A nanobody against a DUF2969 domain-containing protein, design by design

Target, a DUF2969 domain-containing protein from Secundilactobacillus: MSKKNRPIEVNIEEHEDAGVTITDVLVGQTKIGEVRPVEDRFDAKLEGESTMRFKTLDEAVESLLMKYNLHHG

Starting nanobody, numbered sequentially like the target: EVQLLESGGGLVQAGDSLRLSCAASGRTSSIKQMGWFRQAPGKEREFVAAINGILGSTYYADSVKGRFTISRDNAKNTVYLQMNSLKPEDTAIYYCAAMTKYFFNAYDDEELYDYWGQGTQVTVSS

Predicted structure:
């Protein structure tokens, strides 16, 4: 039952919401959160948690994955 | 169904620079991450650098940070490794590798790389 680290397979998808491109972050086939551009920043939201704000898309996505990994790792 | 071809290796002196290239062909749209590994004589193959094809993030082994830079040209399906301030201990066969799935925080796990080039020799004389 107890396994050491499992690699987390990540998929990045996009969709449009009212003309804005939203970045969906998935672990395997399960969406865990999304990143939305807001003015000159990026809002990252892990499902069930508060929105976090970052300067770049890369930072936002990596922070979602890091937080996900802490809760599930 | 992905082919990787390294080039740019050679014999140089300590302190010199060298740029390696890795050209990808075939079903290149399936590539999610590319990396460089190296194997010195009598040693195990070790991670050097990687670049995430989706996010553009780069990662480096501690032994090469600040000296080596990985980059890519998506239009040419080519990844580069700029190697500056070369040392004799950088002597190795350098392998390009490609991952068709993205695994978070696993960029240095060679078992997750699906495709490998044949390697290019870099020799740094003192």
């Amino acid at each position: 039952m107890s396994k050491k680290n499992r690699p987390i397979e990540v998929n990045i998808e996009e969709h449009e919401d009212a003309g804005v491109t939203i970045t969906d972050v998935l672990v395997g086939q399960t969406k865990i959160g999304e990143v939305r551009p807001v003015e000159d920043r990026f809002d990252a939201k892990l499902e069930g948690e508060s929105t976090m704000r970052f300067k770049t898309l890369d930072e936002a996505v990596e922070s979602l994955l890091m937080k996900y990994n802490l809760h599930h790792g | 169904e992905v082919q990787l071809l390294e080039s740019g290796g050679g014999l140089v002196q300590a302190g010199d620079s060298l740029r390696l290239s890795c050209a990808a062909s075939g079903r290149t749209s399936s590539i999610k991450q590319m990396g460089w590994f190296r194997q010195a004589p009598g040693k195990e193959r070790e991670f050097v650098a990687a670049i995430n094809g989706i996010l553009g993030s780069t990662y480096y082994a501690d032994s090469v940070k600040g000296r080596f830079t990985i980059s890519r040209d998506n239009a040419k399906n080519t990844v580069y490794l700029q190697m500056n301030s070369l040392k004799p201990e950088d002597t190795a066969i350098y392998y390009c590798a490609a991952m068709t799935k993205y695994f978070f925080n696993a960029y240095d796990d060679e078992e997750l790389y699906d495709y490998w080039g044949q390697g290019t020799q870099v020799t740094v004389s003192s």

All structures and all verdicts on binding below come from a structure prediction model, and nothing was measured in the lab.

1. The first design carried one mutation, F to W at position 104. It came out ahead in the prediction and became the best design so far. Position 104 is in CDR3, the nanobody's longest binding loop. F104 packed against the target's I8, in a loop, and L65 and M66, on a helix, while its backbone hydrogen-bonded with the backbone of I8. W104 kept all of this, reached the helix residues E62 and N69 as well, and added a hydrogen bond to E62. A likely reason for the gain is that tryptophan offers a larger aromatic surface plus an N-H group that can pair with an acid.

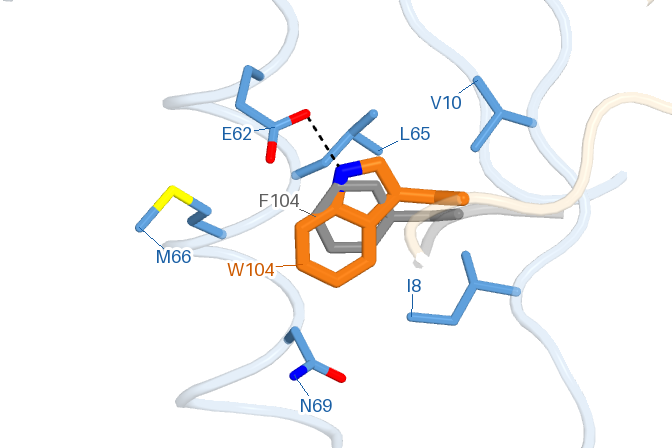
F104W in close-up, with the old side chain in gray, the new one in orange and target residues I8, V10, E62, L65, M66 and N69 in blue. In every panel, a dashed line is a polar contact in that particular model; only those that persist from model to model count as bonds in the text.

2. Two CDR3 mutations came next: F to Q at position 103 and L to M at position 112. Predicted affinity fell sharply, so the F104W design remained the best design so far. F103 had rested on the target's P7 and E9, and L112 had also touched P7, all in the loop that leads into the target's first strand. After the change, the model could not place either new side chain against the target with any assurance. Glutamine is polar and lacks a ring, which probably suits a proline surface poorly, but the two mutations were made together and their effects cannot be separated.

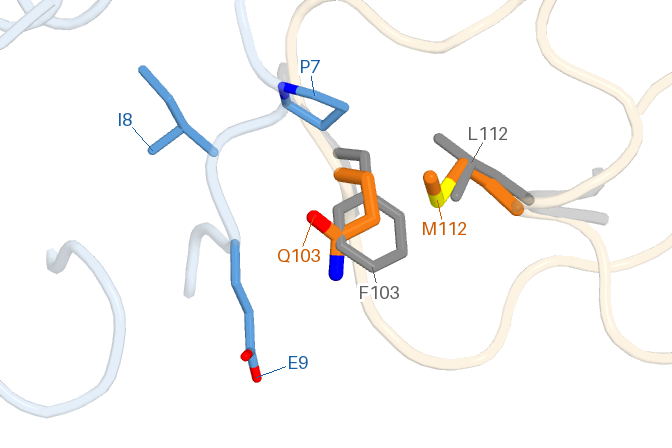
F103Q and L112M, shown with target residues P7, I8 and E9.

3. Here Y became M at position 102, again in CDR3. The design came out behind in the prediction and was not carried forward. Y102 packed on the target's strand residue V10 and shared a backbone-to-backbone hydrogen bond with it. M102 kept both and also touched I12, further along the strand, while the neighboring F103 picked up a contact with I8. The contact list therefore grew while the prediction worsened. One inference is that an aromatic ring suits this strand better than methionine's flexible chain.

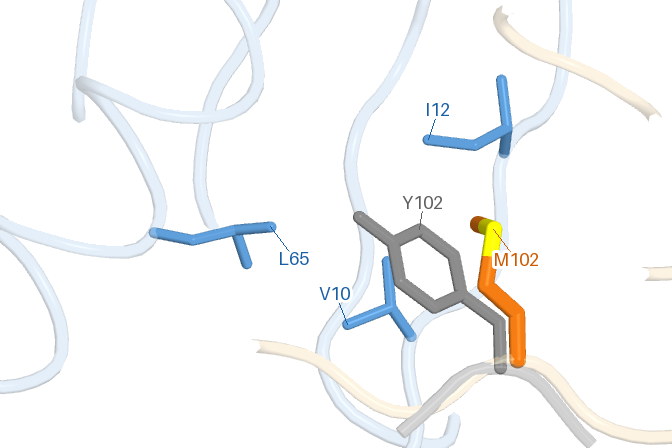
Y102M, shown with target residues V10, I12 and L65.

4. This design paired L to R at position 55, in CDR2, with Y to L at position 102, in CDR3. Its predicted affinity decreased, and the best design so far stayed as it was. L55 had packed on L57 and V61, two greasy residues of the target's helix. R55 kept L57, lost V61 and formed a salt bridge with D58. L102 held its backbone hydrogen bond with V10, but its side chain no longer packed there; F103 gained a contact with I8. The new salt bridge evidently did not make up for what else changed, perhaps because nonpolar and aromatic surface was given up. Which mutation did the harm is unknown.

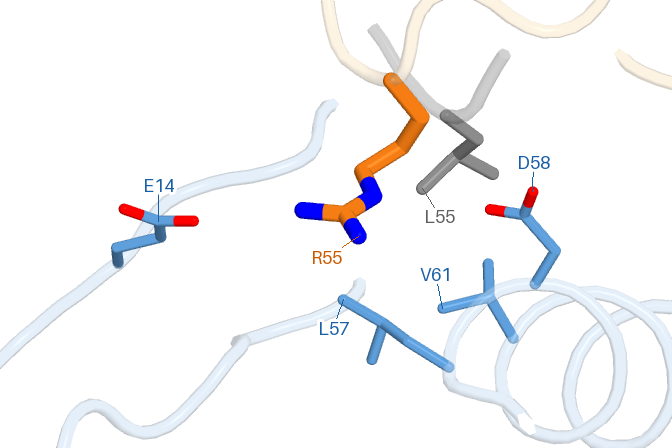
L55R, shown with target residues E14, L57, D58 and V61.

5. Two neighbors in CDR3 changed together: Y to W at position 102 and F to W at position 103. The pair came out ahead in the prediction and, added to W104, became the best design so far. W102 kept the backbone hydrogen bond with V10 and the packing on that residue, and extended to I12. W103 stayed on P7 and E9 and added I8, which lies between them. W104, itself unchanged, now touched V10 too. Three tryptophans in a row thus covered the loop, the strand and part of the helix. The broader aromatic surface probably accounts for the gain, though the share of each mutation is not known.

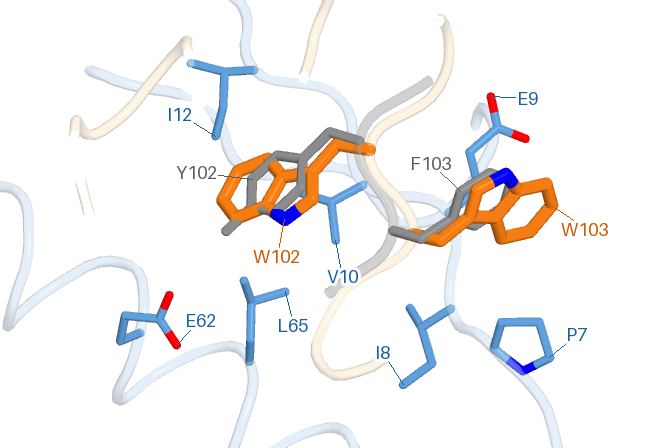
Y102W and F103W, shown with target residues P7, I8, E9, V10, I12, E62 and L65.

6. Only CDR2 was altered this time, with L to N at position 55. The prediction hardly moved, and the mutation was not kept. In the three-tryptophan design, L55 packed on D58 and V61 of the target's helix. N55 held on to D58 but let go of V61. Nearby, I54 lost its contact with I12, while A106 in CDR3 gained one with P7. Swapping a greasy side chain for a polar one cost nothing visible, which suggests that the leucine's nonpolar contact counted for little in the prediction.

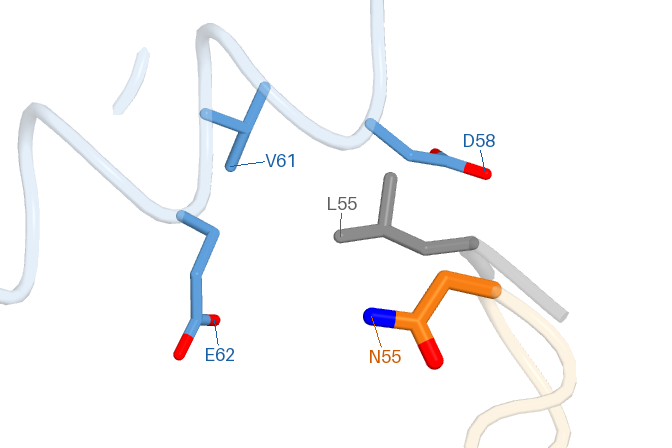
L55N, shown with target residues D58, V61 and E62.

7. The next mutation was N to D at position 105, in CDR3 just past the tryptophans. It made no real difference to predicted affinity, and the best design so far was unchanged. Neither N105 nor D105 had a steady contact with the target. The mutation added a negative charge, but with no firm partner within reach, a flat result is what one would expect.

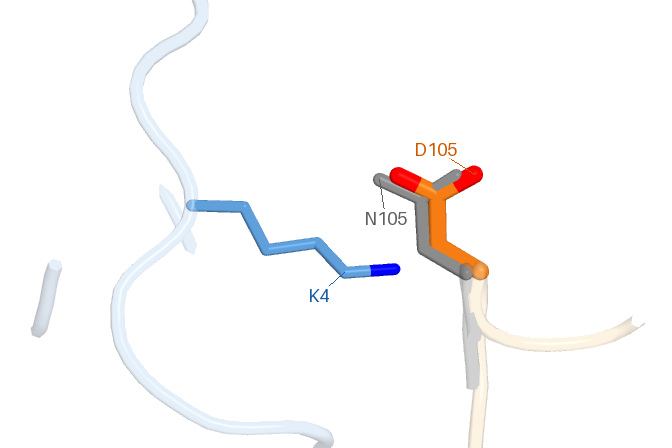
N105D, shown with target residue K4.

8. Two CDR3 mutations were combined here: W to H at position 103 and N to G at position 105. The design came out far behind in the prediction and was dropped. W103 had packed firmly on P7, I8 and E9; H103 only grazed the same three residues. G105 made a faint contact with M1, at the very start of the target, where N105 had made none that lasted. Histidine is smaller and more polar than tryptophan, so it probably covers this loop less well. Glycine may also have loosened the binder's loop, and the pair does not show how much each contributed.

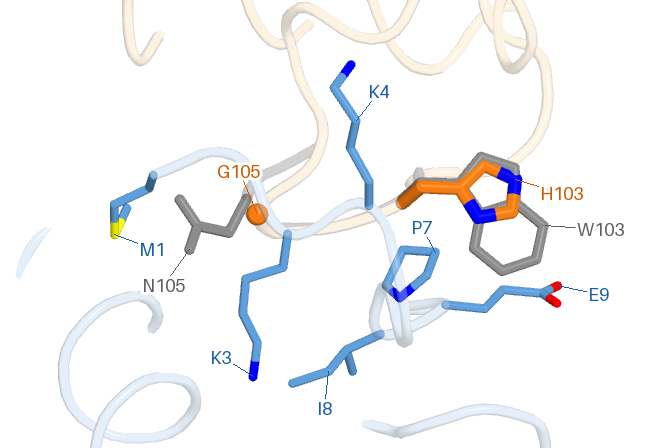
W103H and N105G, shown with target residues M1, K3, K4, P7, I8 and E9.

9. Two CDR2 mutations followed, I to L at position 54 and Y to L at position 59. Predicted affinity decreased, leaving the three-tryptophan design in place. The first swap looked mild: L54 packed on the strand residue I12 just as I54 had. Y59 had made a marginal contact with E62 on the helix, and L59 made none. Over in CDR3, K101 also lost its contact with E9. Losing a polar group close to the acidic E62 may have hurt, but the two mutations were not tested apart.

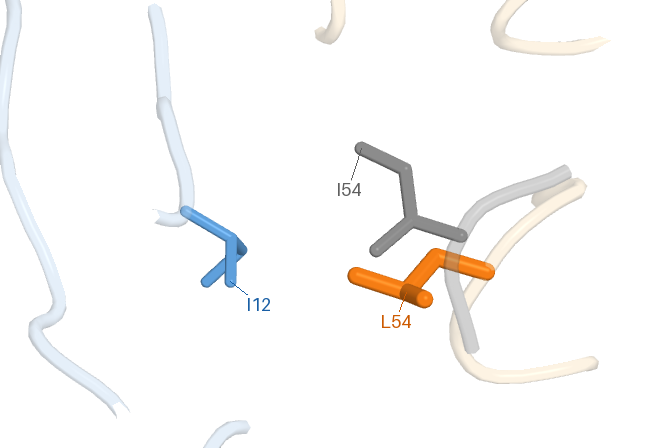
I54L, shown with target residue I12.

10. This design joined L to Y at position 55, in CDR2, with L to I at position 112, at the far end of CDR3. It came out behind in the prediction and was set aside. Y55 touched more of the helix than L55 had, adding L57 to D58 and V61. I112, by contrast, lost the contact with P7 that L112 had made. The lost nonpolar contact at P7 may explain the drop, but the tyrosine cannot be ruled out as a cause.

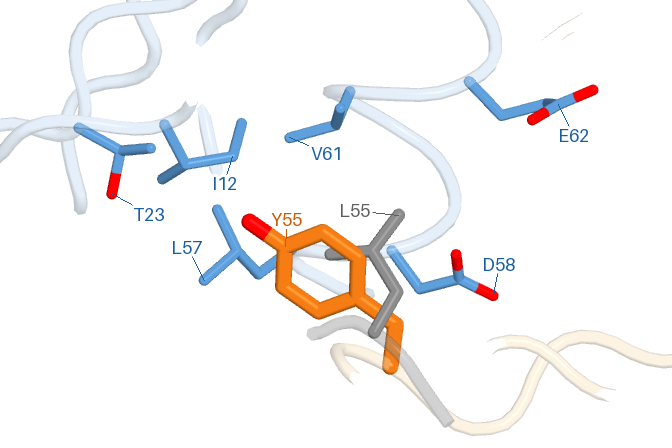
L55Y, shown with target residues I12, T23, L57, D58, V61 and E62.

11. Position 55 changed again, now from L to F, together with A to H at position 106 in CDR3. Predicted affinity stayed about level, so neither mutation was adopted. F55 spread over I12, L57, D58 and V61, twice as many target residues as L55 had touched. H106 packed properly on P7, where A106 had made only a slight contact. Both side chains gained contacts without any gain in the prediction, perhaps because the added surface was offset by costs that a contact list does not show.

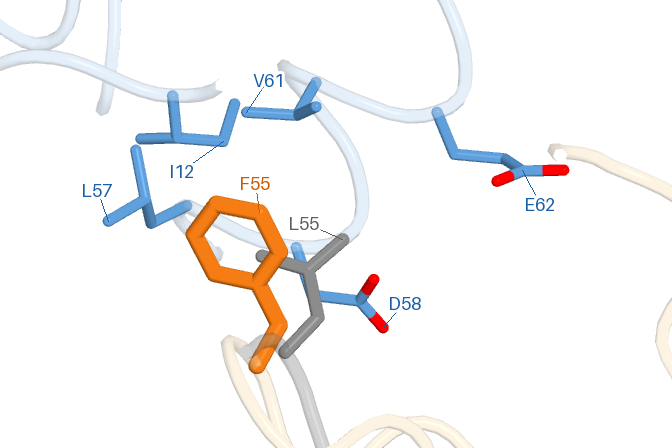
L55F, shown with target residues I12, L57, D58, V61 and E62.

12. Two CDR3 positions changed together: K to V at position 101 and L to F at position 112. The outcome was a near tie, and the best design so far stood. V101 still packed on E9 as K101 had, although it no longer offered a positive charge to that acid. F112 still packed on P7, as L112 had. With both contacts intact, an unchanged prediction is unsurprising, and the lysine's charge does not appear to have been essential.

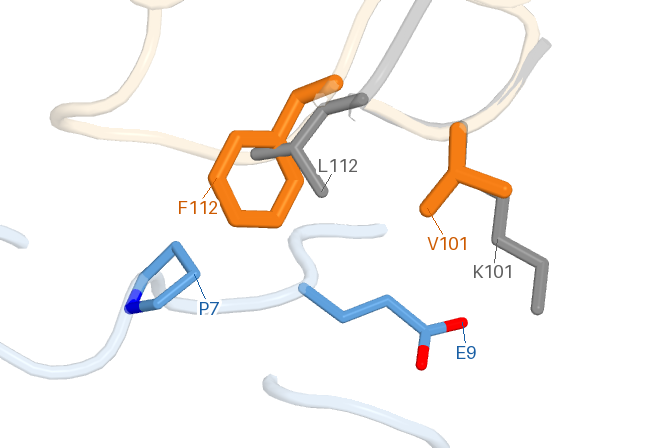
K101V and L112F, shown with target residues P7 and E9.

13. Here T became K at position 100 and N became Q at position 105, on either side of the tryptophans in CDR3. Predicted affinity increased, and this became the best design so far. Neither position had a steady contact with the target before the change, and neither gained one. The contacts therefore do not explain the improvement, nor do they show which mutation was responsible.

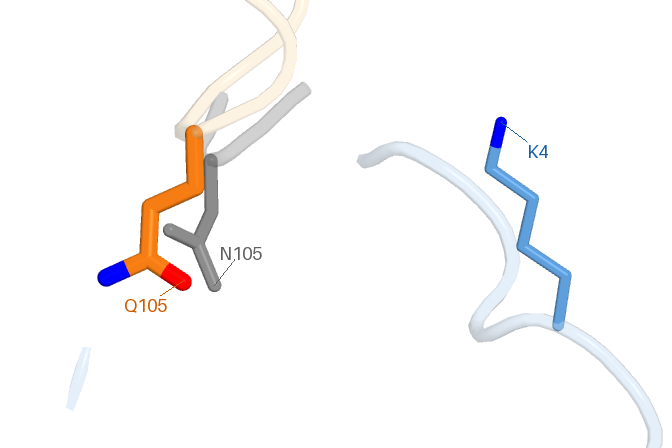
N105Q, shown with target residue K4.

14. The next design changed S to F at position 57, in CDR2, and A to G at position 106, in CDR3. It came out behind in the prediction and was not kept. S57 had hydrogen-bonded to D58 on the target's helix. F57 lost that bond and instead packed on D58 and E62, while L55 next to it lost its own contact with D58. G106 made the same slight contact with P7 as A106. A greasy ring set against two acidic residues is probably a poor match, although the glycine might also have played a part.

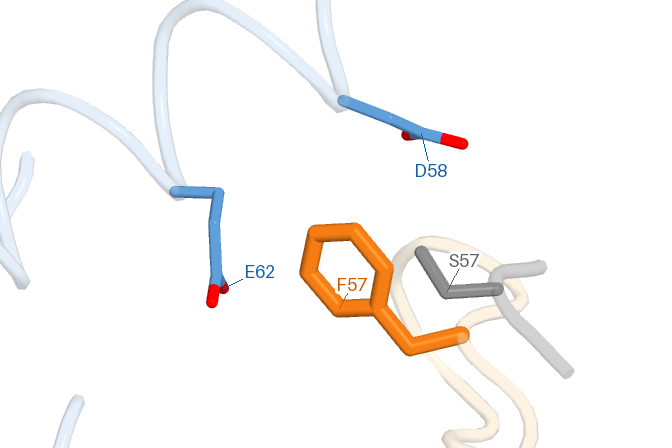
S57F, shown with target residues D58 and E62.

15. A single mutation near the end of CDR3, E to Q at position 110, left the prediction essentially where it was. The best design so far did not change. Neither E110 nor Q110 had a steady contact with the target. The swap removed a negative charge while keeping a similar size and shape, and the charge seems to have mattered little at this distance.

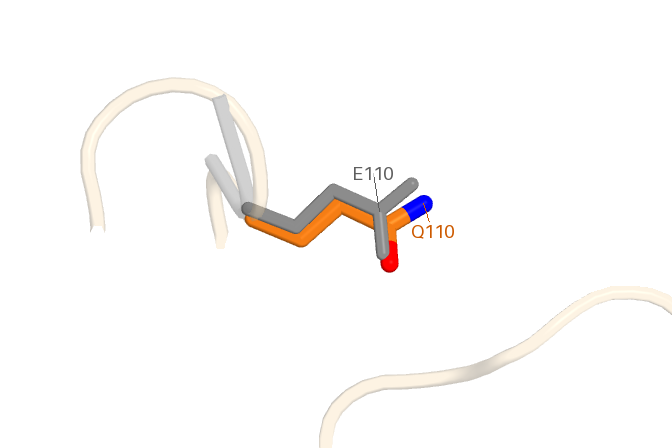
E110Q, with no target residue close enough to be drawn.

16. One position earlier in CDR3, D became N at position 109. Predicted affinity was about the same, and the mutation was not carried forward. D109 had formed a salt bridge with K4, in the loop near the start of the target. N109, which has no charge, made no steady contact. Losing the salt bridge without a penalty suggests that it added little to the predicted binding, as can happen when a charged pair is exposed to water.

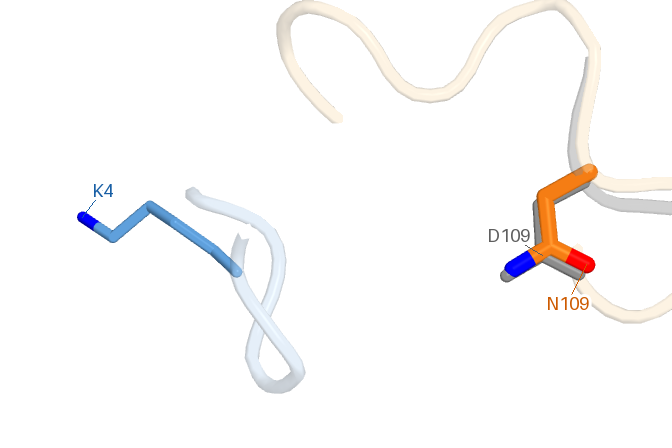
D109N, shown with target residue K4.

17. At the start of CDR3, M was cut back to A at position 99. The design came out behind in the prediction, so M99 stayed. Neither residue had a steady contact with the target, and the neighboring K101 even gained a salt bridge with E9. The contacts do not account for the loss. One possibility is that the larger methionine helps support the loop from within the nanobody.

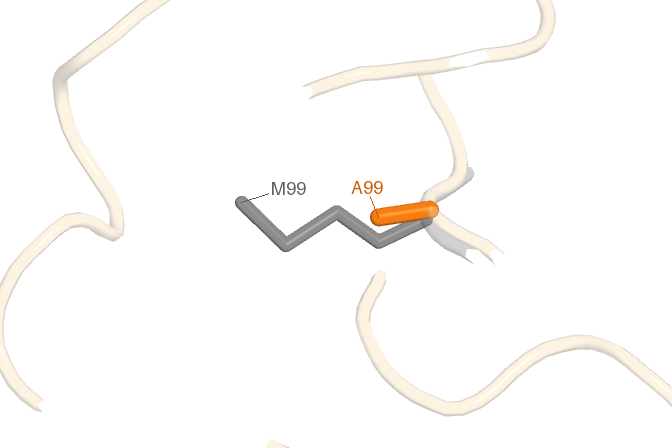
M99A, with no target residue close enough to be drawn.

18. Position 109 changed once more, this time from D to S. There was again no real shift in the prediction, and D109 was retained. Like asparagine before it, serine gave up the salt bridge with K4 and made no steady contact in its place. Two uncharged replacements with the same result strengthen the inference that this charge pair is optional.

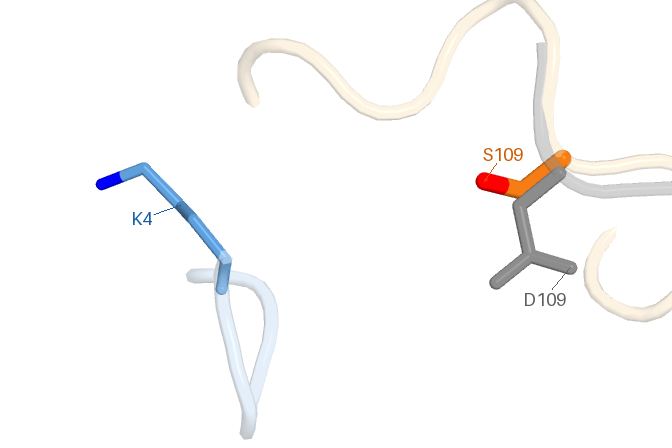
D109S, shown with target residue K4.

The overall best was the design that added T100K and N105Q to the three tryptophans, W102, W103 and W104. It came out far ahead of the starting nanobody in the prediction, though its modelled interface is only moderately confident.

Best nanobody: EVQLLESGGGLVQAGDSLRLSCAASGRTSSIKQMGWFRQAPGKEREFVAAINGILGSTYYADSVKGRFTISRDNAKNTVYLQMNSLKPEDTAIYYCAAMKKWWWQAYDDEELYDYWGQGTQVTVSS

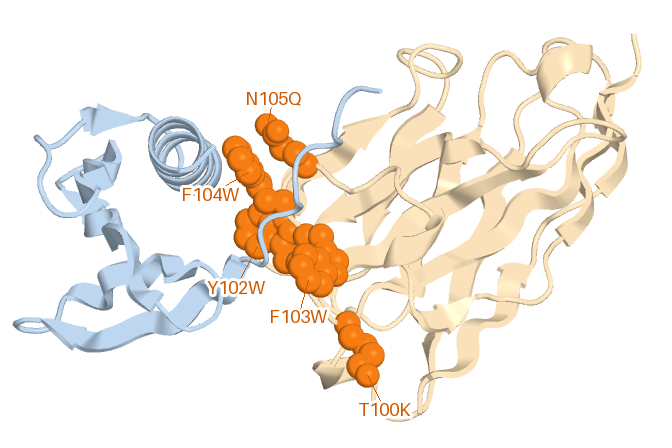
The whole complex, with the target in pale blue, the nanobody in pale orange and the side chains that differ from the start as orange spheres.

What this target wants from a binder

The predictions favor a broad aromatic surface in the middle of CDR3. Positions 102 to 104 carry the interface, lying across the target's P7 to V10 stretch, I12 and the helix residues E62, L65, M66 and N69. Tryptophan at 104 is the best supported choice, since it was tested alone. Tryptophans at 102 and 103 helped as a pair. Methionine at 102 did worse by itself, and both designs with a polar side chain at 103 fell far behind, though each carried a second mutation.

Around that center, position 112 seems to want a nonpolar side chain that reaches P7: leucine and phenylalanine both did so, while isoleucine lost the contact in a design that fell behind. In CDR2, a small polar residue at 57, able to hydrogen-bond to the acidic helix, looks safer than a bulky greasy one, again with a second mutation clouding the comparison. Position 55 is forgiving, and extra contacts there brought no predicted gain.

Charge matters less than it might seem. The salt bridge from 109 to K4 could be lost without a predicted penalty, and a new one from 55 to D58 did not rescue its design. Finally, residues that do not touch the target still deserve care: trimming M99 hurt the prediction, and changing 100 and 105 together improved it, for reasons the contacts leave open.